The site on this DUF427 domain-containing protein from Methanosarcinaceae posed a mixed chemical problem. Aromatic and aliphatic side chains lay beside accessible backbone groups and charges of both signs, so a partner had to cover nonpolar surface without stranding the polar groups among it. The binder was a 75-residue helical miniprotein. All structures and binding effects described here were computed, and only experiment could confirm them.

Target sequence: MVIMAWYIKWNGALLGKSKKFFMIDGGKYFAPETLNMEYFKDNGNQTSSPKGKLNYYDIVVNGKVNKDAAWYYSEPTEEAIKAINSDFTNYVAFGKGVDLSIYP

Starting binder sequence: QVHLKGLDSKESKEIYEAFKEIVKSFREEGLKVSFSDRISAIQNELMNDYDFQFNDEQLKESKEFLEYLLEEENQ

Here is the predicted structure of the unmutated complex.
């Protein structure tokens, strides 16, 4: 089987190359160890959800800022981990024009 | 039955049999979870425990198949 990876890109930068993610509510949450965290700034924005505290990153590339463009659960509930059958703590999802593509 | 685009018939059969086993396991556990969370959990188990990687089309196709397999107990 050909090994594929998800390439995560914004504004000309590769934010990560990942083979490891979890599905949550139709969205992809990628393992943080596979991301280029130099482009990510935890902006302190936090909301509560039934699955736990939701935290946000700004994505910063070449001086341009994509606010709240990535998010993660810092403290998922035990119930959510069981329901999703995965410990998705700190796994990162993307929106706001961030490109997700899969290829070799 | 929905088949996964881009895989041969043997690979598709292996994946669908794994889905059936995971669904059976979820029923036996008796967990009360939302329909969306059940689909997410099954997709995650296949990708992580059975070492499959899905593209977006395959994720959509697998969701459709899982909806067919799952009982309506959680809606």
């Amino acid at each position: 089987m050909v090994i594929m990876a998800w390439y995560i890109k914004w504004n000309g930068a590769l934010l990560g190359k990942s083979k490891k993610f979890f599905m949550i509510d139709g969205g992809k949450y990628f393992a943080p160890e596979t991301l280029n965290m130099e482009y990510f700034k935890d902006n302190g924005n936090q909301t509560s959800s039934p699955k736990g505290k939701l935290n946000y990153y700004d994505i910063v590339v070449n001086g341009k800022v994509n606010k709240d463009a990535a998010w993660y659960y810092s403290e998922p509930t035990e119930e959510a981990i069981k329901a999703i059958n995965s410990d998705f703590t700190n796994y990162v999802a993307f929106g706001k024009g961030v490109d997700l593509s899969i290829y070799p | 039955q929905v088949h996964l685009k881009g895989l041969d018939s043997k690979e598709s059969k292996e994946i669908y049999e794994a889905f059936k086993e995971i669904v059976k396991s979820f029923r036996e556990e008796g967990l009360k979870v939302s329909f969306s969370d059940r689909i997410s959990a099954i997709q995650n188990e296949l990708m992580n425990d059975y070492d499959f990687q899905f593209n977006d089309e395959q994720l959509k196709e697998s969701k459709e198949f899982l909806e067919y397999l799952l009982e309506e107990e959680n809606q």

In the starting model, the binder's second helix ran across target F21 to D25 and also met target A83 to N85, while its third helix reached target M23 and K28. Each trial edited the binder and was compared with the reference, the best design up to that point.

The first trial combined A41M, M47R and Q53N. A41 had rested on target I84 and M47 on target F21, while Q53 only brushed the target. Predicted affinity decreased, and the starting design remained the reference. The variant could not be placed reliably. Crowding at position 41 or a charge beside the aromatic ring could have been responsible.

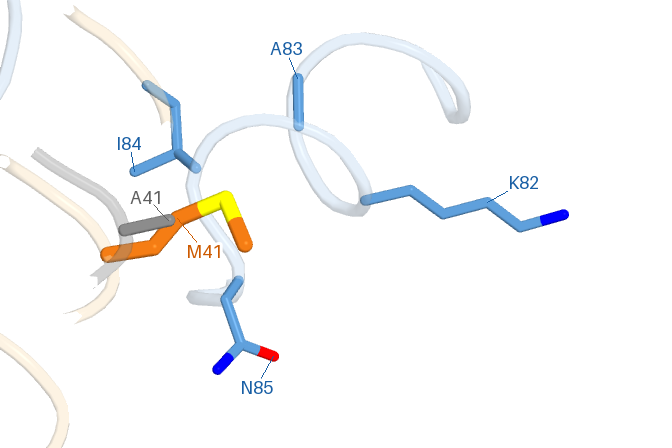
A41M laid onto the earlier pose near target K82, A83, I84 and N85, with the old side chain gray, the new one orange and target residues blue. The close-ups each come from a single predicted structure, whose polar contacts are dashed; the description keeps to bonds found in a majority of the models.

In trial 2, V33A shortened a side chain lying against target A83, while F54M and N55D altered loop residues that grazed target W6 and I102. The set was predicted to improve binding greatly and became the reference. A33 still met target A83, and the loop contacts stayed faint, with position 54 no longer reaching target F21. These small differences did not explain so large a gain.

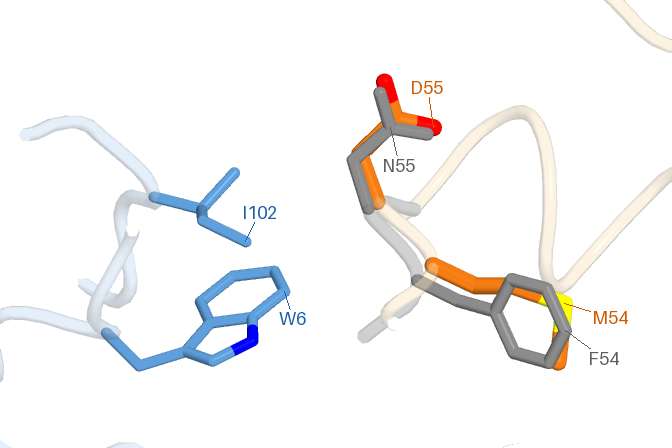
F54M and N55D beside target W6 and I102.

Trial 3 made S40N, at a serine that touched target M23 and hydrogen-bonded to the backbone of target D25. Predicted affinity was higher, and the edit was kept. N40 preserved both interactions, although binder S36 lost its hydrogen bond to target D25. The longer amide may have reached the backbone with better geometry.

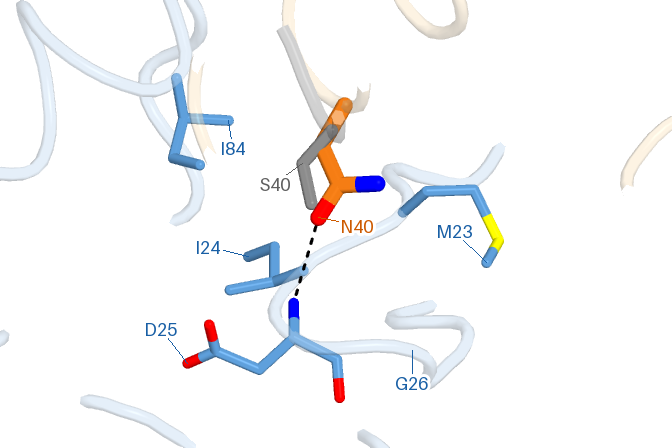
S40N with target M23, I24, D25, G26 and I84.

A41G, in trial 4, removed the methyl group that sat against target I84. It was disfavored by the calculation and discarded. G41 made only glancing contact, and binder A33 came away from target A83. Glycine probably cost both a snug nonpolar contact and some helix stability.

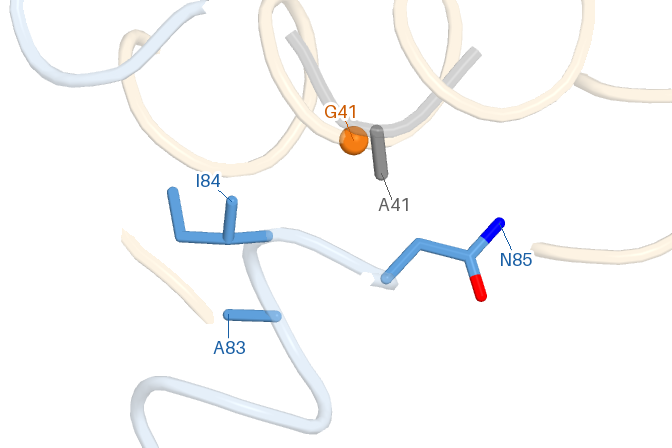
A41G opposite target A83, I84 and N85.

Trial 5 introduced D56Y and L59Y in the third helix, where D56 formed a salt bridge with target K28 and L59 lay against target F21 and M23. The variant was predicted to bind far worse and was dropped. No dependable pose emerged. Tyrosine could not replace the charge of aspartate, and the rings may have been too bulky, but the two effects were not separated.

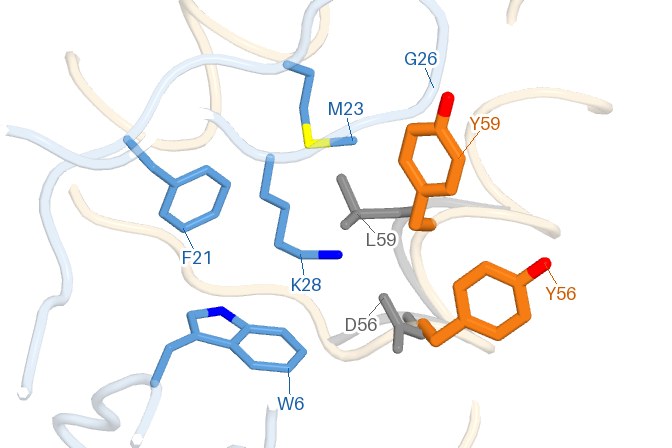
L59Y and D56Y among target W6, F21, M23, G26 and K28.

In trial 6, N48D changed a residue that contacted target K20 and F22 and hydrogen-bonded to the backbone of target F21. Predicted affinity fell sharply, so N48 stayed. The model no longer settled on a binding mode. Aspartate is nearly the same shape as asparagine but has no side-chain hydrogen bond donor, which suggested that this spot needed a neutral amide even with a lysine nearby.

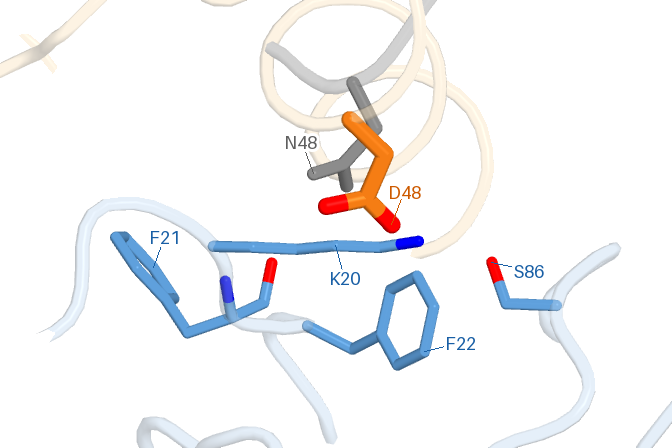
N48D superimposed on the earlier pose, with target K20, F21, F22 and S86.

Trial 7 paired S25K and F26H in the first helix. S25 had no persistent target contact, and F26 leaned on target N85. The calculation favored the pair, which entered the reference. K25 stayed clear of the target, H26 only skimmed target N85, and binder N48 lost contact with target F22. Histidine may have suited this polar edge better, and later models showed it hydrogen-bonded to target N85, but its contribution was not isolated.

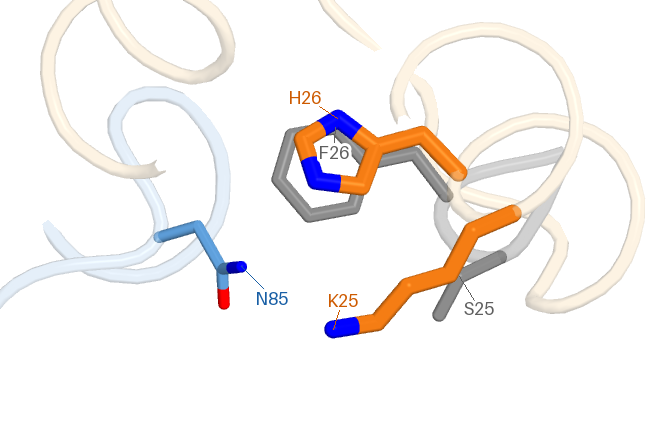
F26H and S25K near target N85.

E57K reversed a charge in trial 8, at a position without lasting target contact. Predicted affinity was essentially unchanged, and E57 was retained. K57 also stayed off the target. Elsewhere, the first helix gained contacts with target A83 and N85 while binder N48 lost its bond to target F21, changes that either offset one another or mattered little.

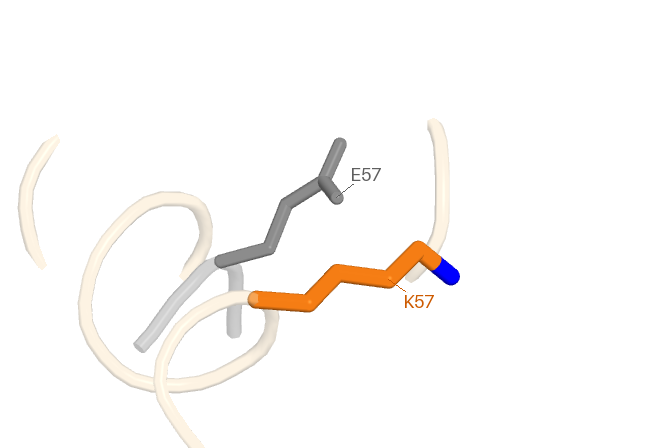
E57K, with no target residue close enough to be drawn.

Trial 9 combined L31V, Q43L, N44F and M54F. Of the original residues, only N44 was firmly engaged, lying against target F22 and M23 and hydrogen-bonding to the M23 backbone. The set was predicted to impair binding severely and was rejected. It yielded no trustworthy pose. Loss of the amide at position 44 was a plausible cause, although M54F also undid part of an earlier gainful set.

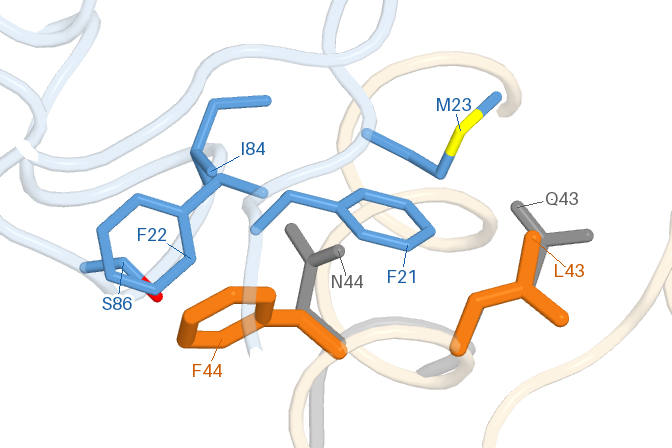
N44F and Q43L overlaid on the earlier pose, near target F21, F22, M23, I84 and S86.

The edits of trial 10 were L31I and E61A. L31 had grazed target K82 and A83, and E61 had no regular partner on the target. The variant was predicted to bind about equally well, leaving the reference in place. Neither new residue held a contact, so little had apparently been at stake.

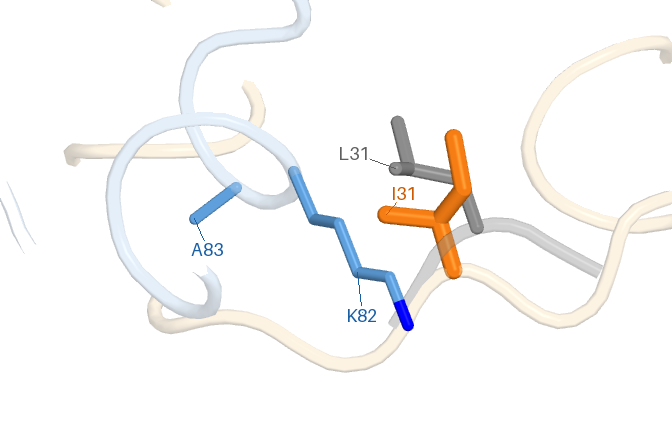
L31I beside target K82 and A83.

Trial 11 brought together F19A, S36E, M47I and, again, E61A. M47 covered target F21 and S36 lightly touched target D25, while the other two lay off the interface. Predicted affinity increased, and all four edits were carried forward. I47 kept the contact with target F21, and E36 remained marginal to target D25. The more rigid isoleucine may have fitted the ring well, but the contacts singled out no cause.

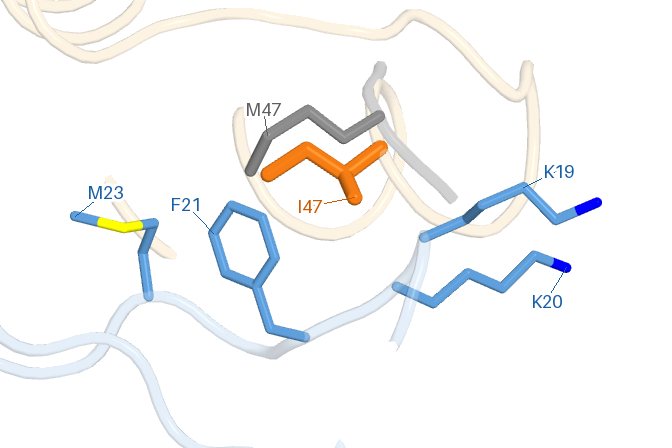
M47I with target K19, K20, F21 and M23.

Trial 12 tested E36W, D37L and D55N. E36 and D55 touched the target only lightly, whereas D37 formed a salt bridge with target K51 and rested on target A83 and I84, close to the like charge of target D25. The calculation strongly disfavored the variant, and it was set aside. L37 kept the nonpolar contacts but lost the salt bridge, and W36 found no partner. Pairing with the lysine seemed to be worth more than relief from the neighboring acid.

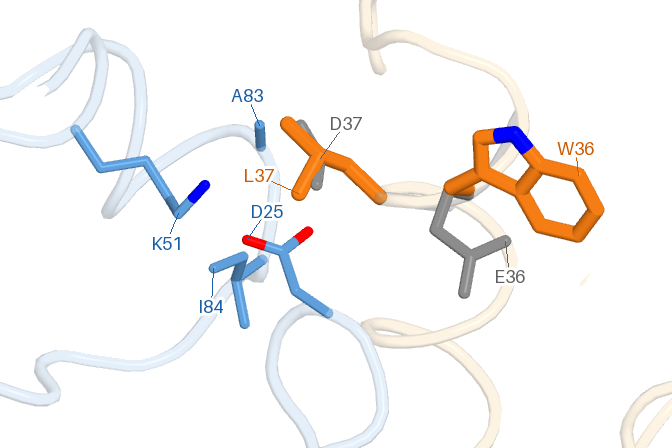
D37L and E36W near target D25, K51, A83 and I84.

In trial 13, G6Y, L7F, D8S and E29Q replaced residues that had no consistent contact with the target. This variant was predicted to bind better and took over as the reference. Of the four, only Q29 reached the target, brushing N85, and binder N40 lost a contact with target I24. The interface did not account for the gain, which may have arisen within the binder's own fold.

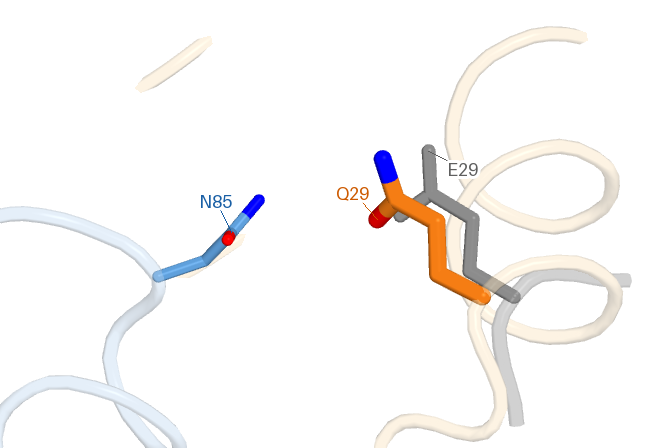
E29Q next to target N85.

Trial 14 made A33P, E36P, D37R and N40P. A33 had touched target A83, E36 lay near target D25, D37 paired with target K51, and N40 bonded to the target D25 backbone. Predicted affinity was much lower, and none of the edits was kept. P33 and P36 lacked stable contacts, R37 merely skimmed target A83, and P40 met target I84 instead. The salt bridge and hydrogen bond were gone, as was binder Q53's bond to target V2, and the prolines probably distorted the helix.

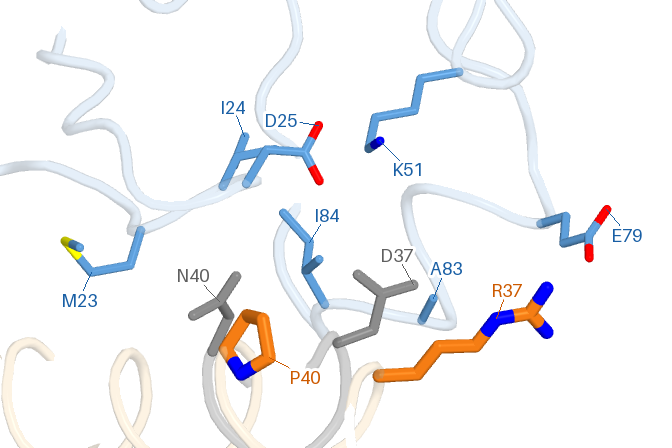
D37R and N40P among target M23, I24, D25, K51, E79, A83 and I84.

Trial 15 joined N44R, D55N and D56E. N44 bonded to the target M23 backbone, D55 grazed target W6 and I102, and D56 paired with target K28. The combination was predicted to impair binding heavily and was abandoned. Its placement was uncertain. Because D56E preserved the charge and D55 was peripheral, the long arginine was the likeliest culprit, though glutamate's extra length could also have mattered.

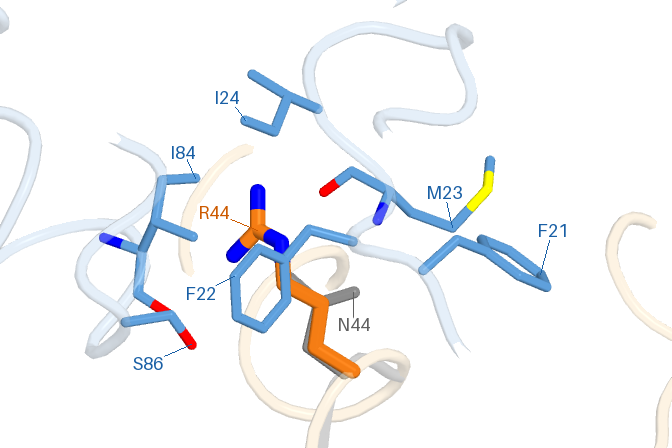
N44R placed on the earlier pose, with target F21, F22, M23, I24, I84 and S86.

Trial 16 comprised L31M, D51L and Q53N. By then L31 rested on target A83, D51 formed a salt bridge with target K20, and Q53 lay along target I3 and M4, bonding to the backbone of target V2 and M4. Predicted affinity decreased, so the reference stood. M31 kept its contact, but L51 lost the salt bridge and the shorter N53 lost the bond to target M4. Binder N48 also left target K20, and L59 left target F21, suggesting that the loop had helped to seat its neighbors.

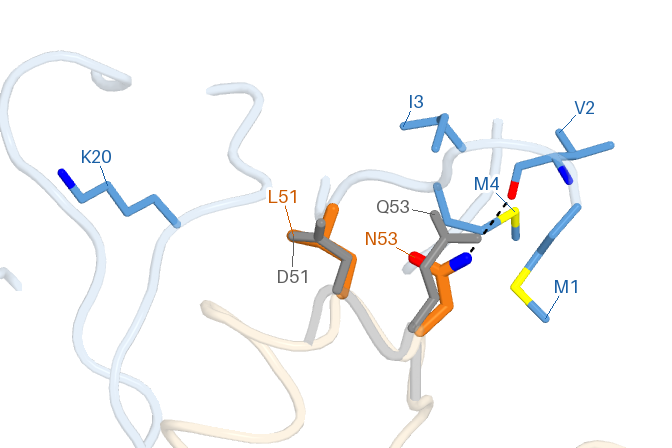
Q53N and D51L with target M1, V2, I3, M4 and K20.

Trial 17 applied E17K to a first-helix residue with no sustained target contact. Predicted binding hardly moved, and the edit was not adopted. K17 likewise made no contact, consistent with charge mattering little there.

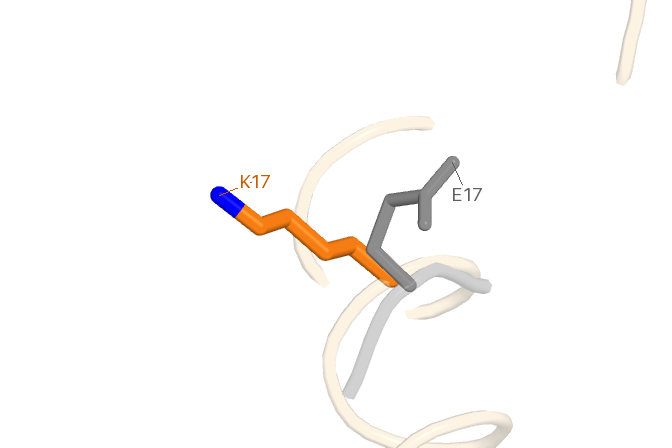
E17K, too far from the target for any of its residues to be drawn.

In trial 18, H26Y, N44V, N48E and D56W replaced the respective partners of target N85, the M23 backbone, the K20 and F21 backbone, and K28. The design was predicted to bind much worse and went no further. No reliable complex was obtained. An acid at position 48 echoed trial 6, but with four polar contacts altered together, blame could not be apportioned.

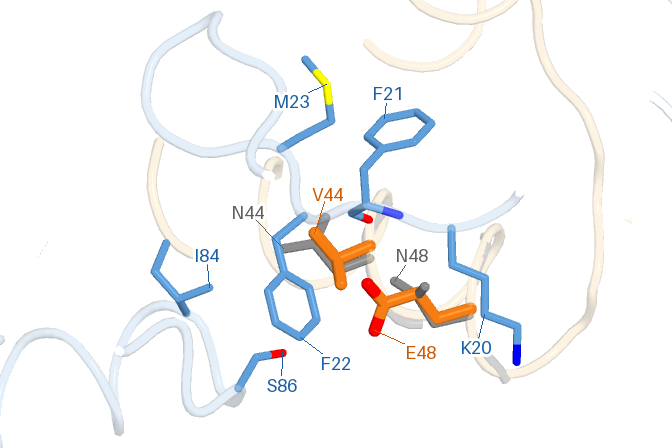
N44V and N48E set onto the earlier pose, near target K20, F21, F22, M23, I84 and S86.

Trial 19 combined Q29H, D37E, N40I and A41S. Q29 brushed target N85, D37 paired with target K51, N40 held target M23 and the D25 backbone, and A41 sat on target I84. Predicted affinity dropped steeply, and the reference was kept. H29 lost contact, E37 made no salt bridge despite its charge, and I40 met only target I84. Binder N48 exchanged its packing on target K20 for F22. S41 gained a hydrogen bond to the target I84 backbone, which apparently could not repay the lost polar contacts.

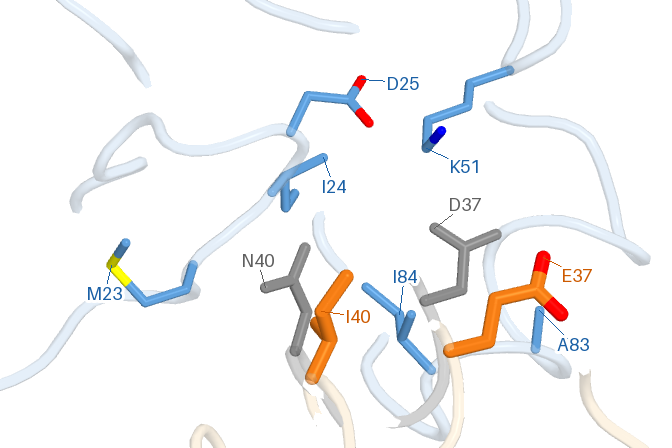
D37E and N40I with target M23, I24, D25, K51, A83 and I84.

The best design overall was that of trial 13, which had a confidently modelled interface and was predicted to bind far better than the start. It carried G6Y, L7F, D8S, F19A, S25K, F26H, E29Q, V33A, S36E, S40N, M47I, F54M and N55D.

Final binder sequence: QVHLKYFSSKESKEIYEAAKEIVKKHREQGLKASFEDRINAIQNELINDYDFQMDDEQLKASKEFLEYLLEEENQ

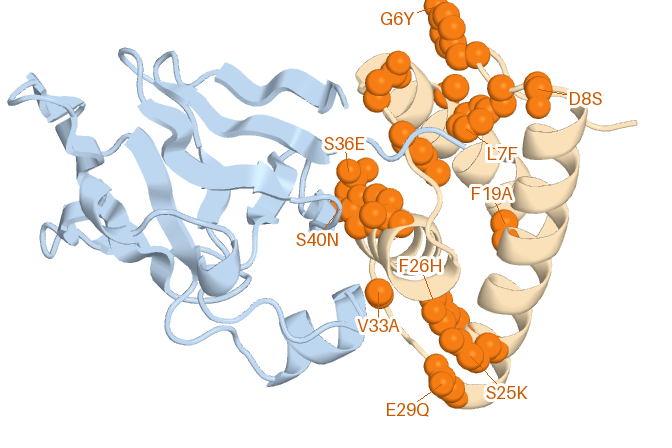
The final complex, with the target pale blue, the binder pale orange and side chains that differ from the start as orange spheres.

Taken together, the predictions favored a row of asparagines at binder positions 40, 44 and 48, hydrogen-bonded to the backbone of target D25, M23 and F21. Around them, they favored aspartates at 37, 51 and 56, paired with target K51, K20 and K28, and a glutamine at 53 long enough to bond to both target V2 and M4. The preferred nonpolar contacts were modest in size: alanines at 33 and 41 against target A83 and I84, and I47 and L59 over target F21. Binder H26 and E45 supplied hydrogen bonds to target N85. Single edits supported only N40, A41 and N48, and the other preferences were inferred from grouped edits and modelled contacts. The calculation disfavored an acid at 48 and glycine at 41, along with sets that put prolines in the second helix, replaced N44, or exchanged the lysine-paired aspartates for anything else, even glutamate.